Target, a SnoaL-like polyketide cyclase from Pseudomonadota: MSDNANIQLARRWFEDVWNRRHDATVHELLHAEAVGHLEGADVHGVNEFLAARAALLGAFPDLRVTLESVIGQGDDVVVRWSATATHRGADLGLAPSNRAVGFRGISWFRFADGRIVEGWDAWNQGGLLASLQAVA

Starting minibinder: DDDDVARVFFAAFMYAANLPPEIARAVRDAARRIRASPEGDKKKRKREIRRLIRKLRSYYRYYRRRDPGGVDVRNLRRILRLLEKLLRQ

The predicted pose of the binder on its target:
């Protein structure tokens, strides 16, 4: 799979999965045994990914991701993104604060045969949680 | 419900990322053992969650005594509330 093809798959992942919440794209693009290395934990396979997304969207139902830069080489694609949301839900165990929030991150995807087989995220998770806990 | 367990453990992981490594490891180890369990084995899942809660309560008591207003105490309390709620379902 060429660099350009993997880049387009990564763009499609964010748009379909995170912005449109299109579950079919998760099954299409995520390898059944893929591993996501999130801050603090690994997420294994489709069902655990969907649970992670559900928890985040359950706290931030209006979450929207913007891709700031996408670069790729071989099987690897790296995305620099930003996100906006409002804390309107309780799914992360905090009463909704109704605060507007923004955060930024970098995601690294490894592809094999047109599917994501491994991924790494780095973003300001600790800072976000600290700000929400400070007003709780 | 398998979806609820995965959602609660994801939320627990978000708080555990800021805890001392041995505590974060305890949460990951419990999740790994639950993932390795036969699908639908609710007894084994609940046993692993209870075991994790007991371990986290021990850490919670230790840190509460030494720094009762600290971030470790707050994160542990949050994880415990999430897990305890999960057991009641």

Every structure and binding outcome described here is computed rather than measured.

## Variant 1

Does F10→I + A11→S + F13→M make the binder–target association less stable?

Prediction: Yes, association becomes less stable. Binder F10 rests against target L38, A52, A55 and L56; isoleucine gains A51 but reaches neither leucine. The other two positions keep their partners. Losing the ring's hydrophobic reach is a plausible cause, though it is not tested alone.

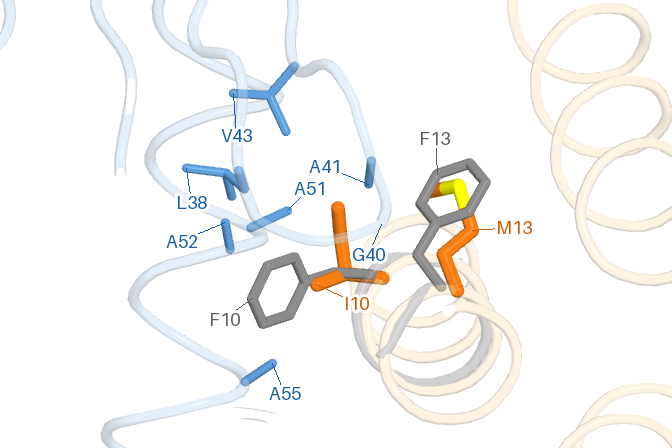
F10→I and F13→M (old side chains gray, new orange) are shown with target L38, A41, A52 and A55 (blue). Only one of the repeated predictions is pictured each time, with dashes for its possible hydrogen bonds; the text counts only contacts that most of the models share.

## Variant 2

Would F13→L + L82→Y be a step backward for this binder?

Prediction: Yes, binding worsens greatly. In the parent, F13 lies against target A41 and L82 only grazes target G93. The variant has no reliable bound structure, so the effects of a lost ring and an added one cannot be separated.

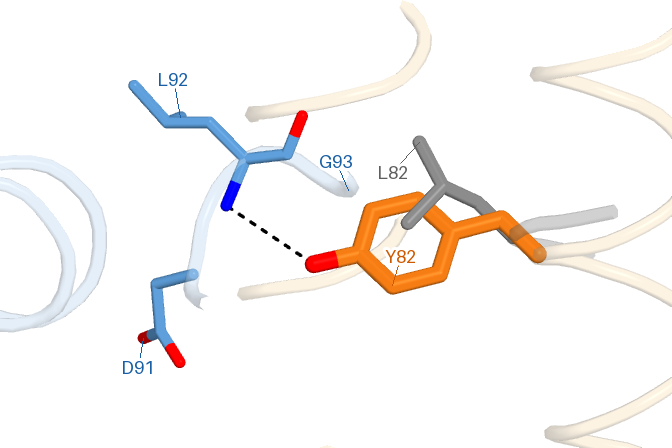
L82→Y is shown with target D91, L92 and G93.

## Variant 3

Is binding to the target enhanced by the R28→M variant?

Prediction: No, sharply diminished. Binder R28 hydrogen-bonds to the backbone of target G40. Methionine's side chain cannot donate that bond and lacks the charge, which may explain why no convincing complex emerges.

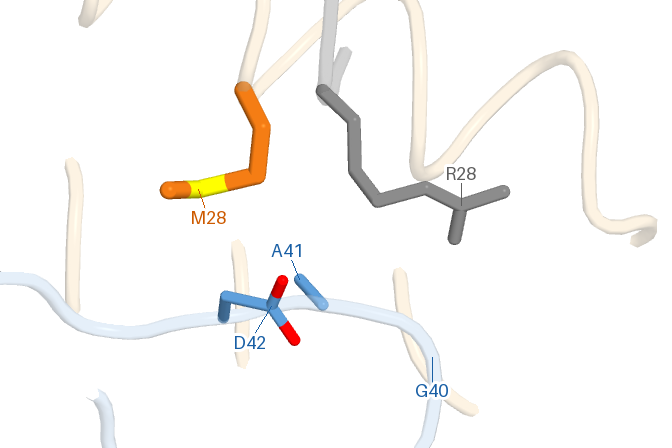
R28→M is shown with target G40, A41 and D42.

## Variant 4

Does F10→G + A11→P make the association less stable?

Prediction: Yes, much less stable. The binder's placement becomes uncertain. Glycine removes the ring that reaches target L38 and L56, while proline replaces an alanine touching target L92. Both also tend to destabilize helices, so the binder's first helix may suffer.

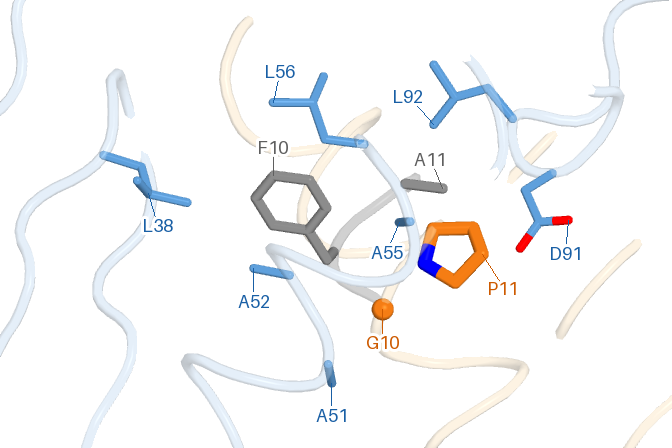
F10→G and A11→P appear with target L38, A55, L56 and L92.

## Variant 5

Would A6→I + F10→I + Y15→D be a step backward?

Prediction: Yes, binding worsens severely. No dependable binding mode is found. The parent's Y15 contacts target L92, L129 and Q133, and aspartate would bring a charge to this largely nonpolar patch. Losing the F10 ring or enlarging A6 beside target A51 could also contribute.

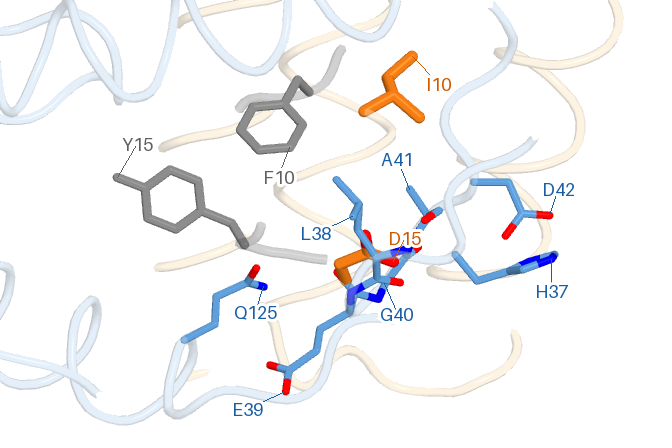
Y15→D and F10→I, overlaid on the parent's pose, appear with target H37 through D42 and Q125.

## Variant 6

Is binding enhanced by N18→F + R35→N + R74→H?

Prediction: No, greatly diminished. Binder R35 leans on target H44 and forms a salt bridge with E48, which asparagine cannot do. Binder N18 and R74 only brush target G126 and Q133, respectively. Without a trustworthy complex, the cause remains unresolved.

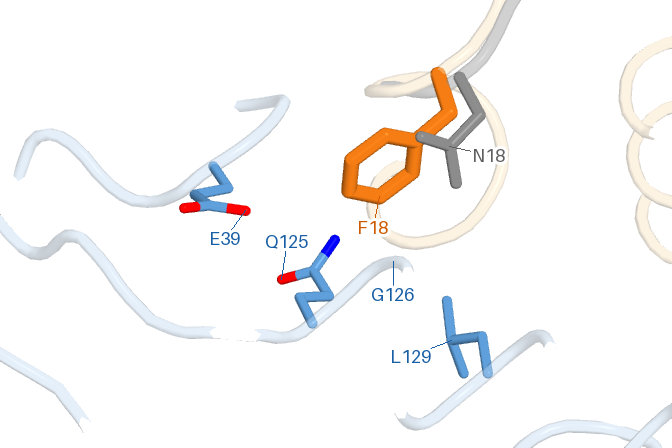
N18→F is shown with target E39, Q125, G126 and L129.

## Variant 7

Does A6→L make the association less stable?

Prediction: No, association becomes more stable. Binder A6 scarcely reaches target A51, whereas leucine packs against it. The longer nonpolar side chain probably fills spare room beside this target helix. This variant becomes the parent.

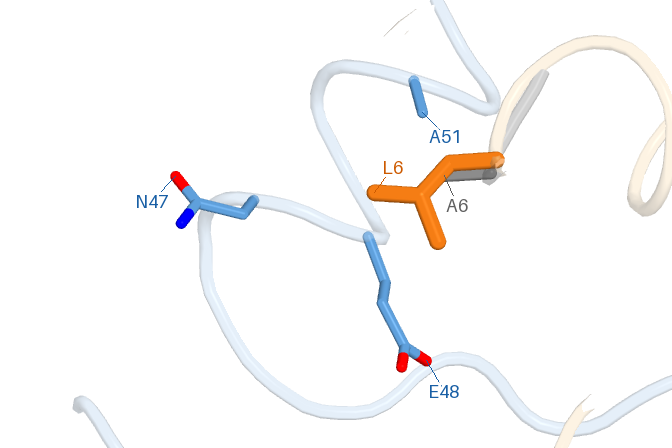
A6→L is shown with target N47, E48 and A51.

## Variant 8

Would R7→L + R28→L set this binder back?

Prediction: Yes, binding worsens greatly. The parent's R7 lies along target A51, A54 and A55 and pairs with D91, while its R28 now only skims target G40. The variant cannot be placed reliably; losing either arginine's reach or charge might be responsible.

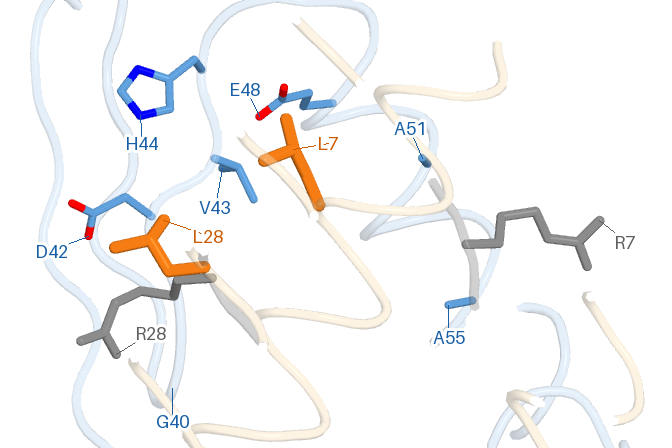
R7→L and R28→L, overlaid on the parent's pose, appear with target G40, D42, A51 and A55.

## Variant 9

Is binding enhanced by M14→H + Y15→T + R78→S?

Prediction: No, severely diminished. Binder M14 nestles among target L56, L92, W123, Q125 and L129, while binder Y15 and R78 hydrogen-bond to the target backbone at L92 and G93. Shorter polar replacements probably give up much of this network, though no clear bound arrangement shows which matters most.

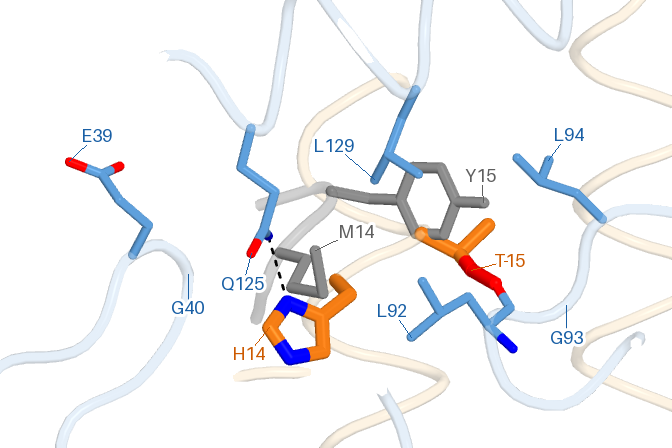
M14→H and Y15→T appear with target L92, Q125 and L129.

## Variant 10

Does A11→V + R78→I make the association less stable?

Prediction: No, it becomes far more stable. Valine keeps the contact with target L92. Isoleucine trades arginine's contacts with target G93 and L94 for packing against Q133, which binder Y15 releases, and binder R35 gains contact with target H44. Better nonpolar fit may explain the gain, but neither substitution can be credited alone. Both carry forward.

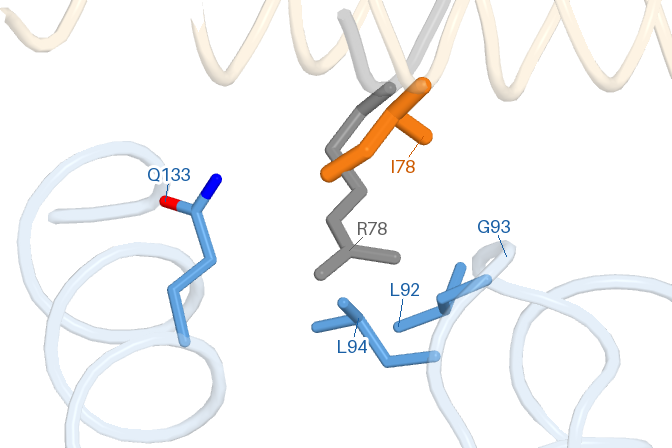
R78→I is shown with target L92, G93, L94 and Q133.

## Variant 11

Would F13→R be a step backward?

Prediction: No, more like standing still. Arginine still touches target A41 and adds a hydrogen bond to the D42 backbone. Binder F10 gains target A41 and V43 but loses L56, and binder M14 loses target W123. These changes seem to cancel, and the parent stays.

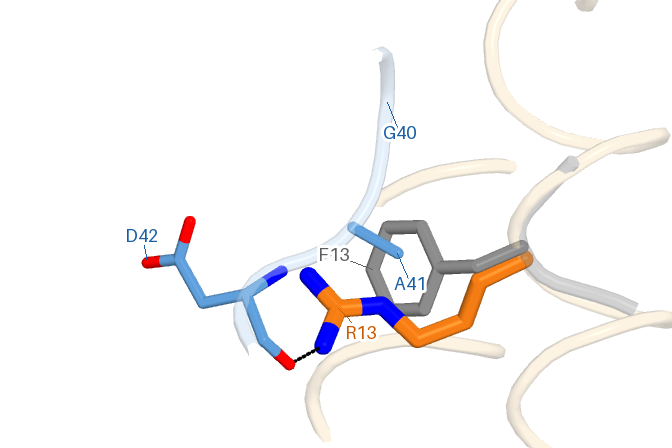
F13→R is shown with target G40, A41 and D42.

## Variant 12

Is binding enhanced by V11→N + Y15→K + N18→S?

Prediction: No, sharply diminished. Binder V11 and Y15 both cover target L92, whereas binder N18 hardly meets target G126. An amide and a charge likely suit that leucine poorly, but the variant's structure is too uncertain to confirm this.

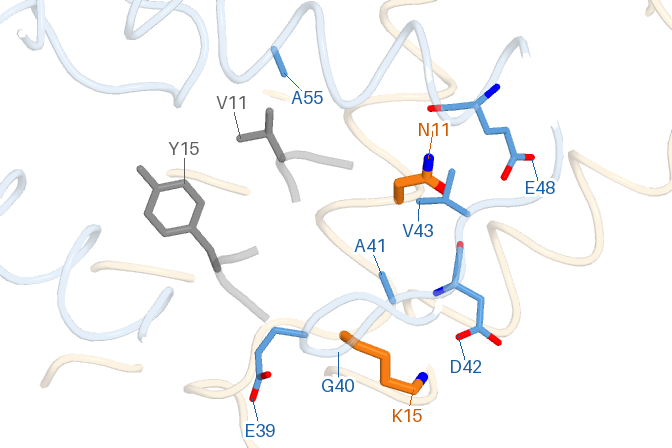
Y15→K and V11→N, overlaid on the parent's pose, appear with target E39 through V43, E48 and A55.

## Variant 13

Does R7→A + F13→R make the association less stable?

Prediction: Yes, far less stable. No credible complex forms in the model. Because F13→R alone is neutral in this parent, suspicion falls on R7→A. Alanine is probably too short to replace arginine's packing against target A54 and A55.

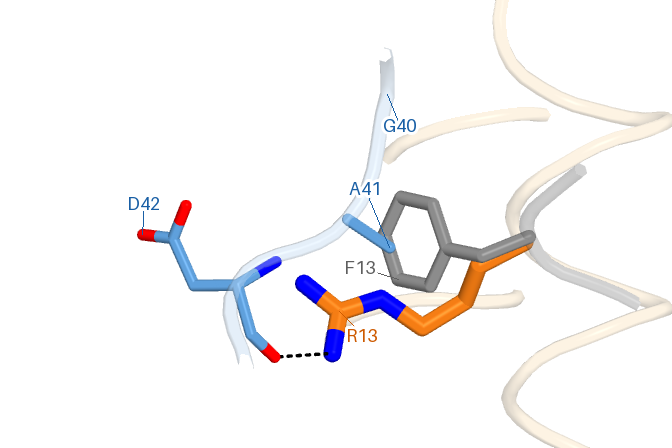
F13→R appears with target G40, A41 and D42.

## Variant 14

Would Y15→H + I49→L be a step backward?

Prediction: Yes, binding worsens. Histidine keeps the hydrogen bond to the target's L92 backbone and the L129 contact, exchanges packing on L92 for L94, and bonds to Q133. Less coverage of L92 may hurt, but binder position 49, which has no consistent target contact, could act through the fold.

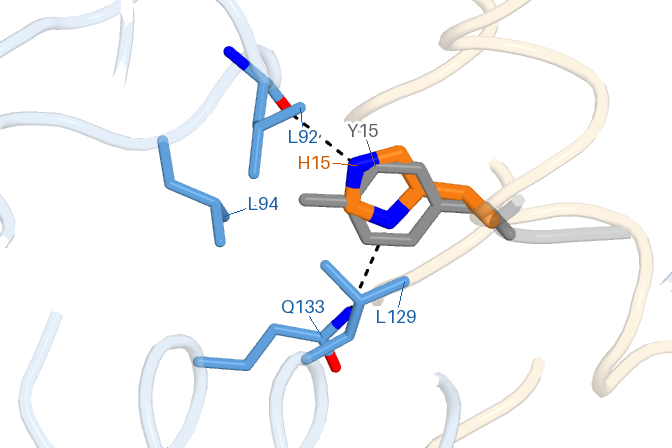
Y15→H is shown with target L92, L94, L129 and Q133.

## Variant 15

Is binding enhanced by F13→R + R35→I + S58→G?

Prediction: Yes, enhanced. Binder R13 again bonds to the target's D42 backbone, and binder F10 gains target A41 and V43, this time keeping L56. Binder I35 gives up target H44 and the E48 salt bridge, while position 58 makes no lasting contact. Since F13→R alone is neutral, one or both companions presumably matter, though the contacts do not show how. All three carry forward.

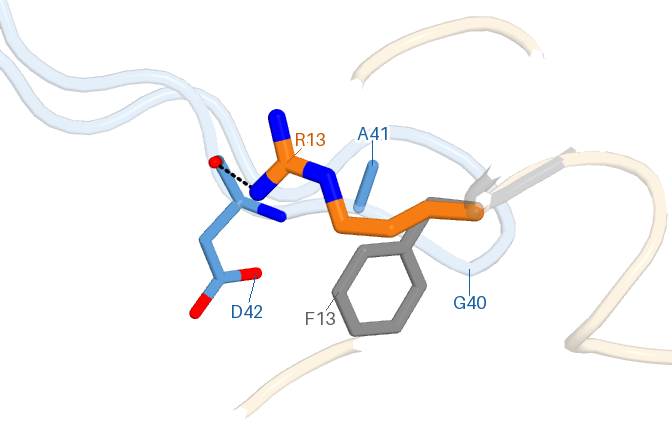
F13→R is drawn with target G40, A41 and D42.

## Variant 16

Does Y15→H + I49→L + R74→Q make the association less stable?

Prediction: No, stability is about the same. Histidine again shifts its packing from target L92 to L94, and binder position 74 still only grazes target Q133. Binder N18 and I78 gain contacts with target G126 and G93, while binder F10 loses target V43. The gains may offset the losses, but both the parent and R74→Q distinguish this from variant 14. The parent is retained.

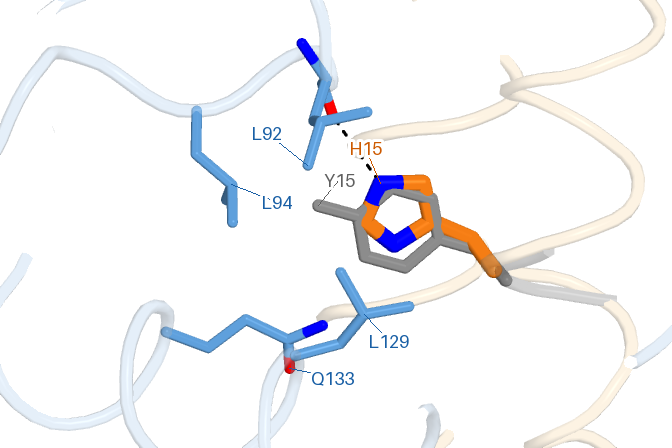
Y15→H appears with target L92, L94, L129 and Q133.

## What the target wants

The best design, predicted to bind far better than the start, carries A6→L + A11→V + F13→R + R35→I + S58→G + R78→I: DDDDVLRVFFVARMYAANLPPEIARAVRDAARRIIASPEGDKKKRKREIRRLIRKLRGYYRYYRRRDPGGVDVRNLRIILRLLEKLLRQ

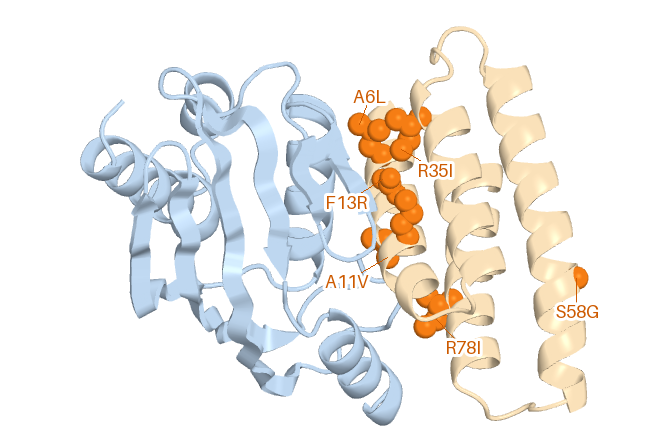
The final complex shows the target in pale blue and the binder in pale orange, with substituted side chains as orange spheres.

The predictions favor a largely hydrophobic face on the binder's first helix: leucine at 6 against target A51, a long arginine at 7 over A54 and A55, and phenylalanine at 10 reaching L38 and L56. Binder V11, M14 and Y15 surround target L92, and the last two add hydrogen bonds to the target backbone. On the fourth helix, isoleucine at 78, favored together with V11, meets target L94 and Q133. Position 13 accepts phenylalanine or arginine against target A41.

The predictions argue against replacing binder R28 with methionine or shortening R7. Less directly, since these substitutions come in combinations, they disfavor shrinking F10, putting proline in the first helix, and placing small polar or charged side chains at 11, 14 or 15.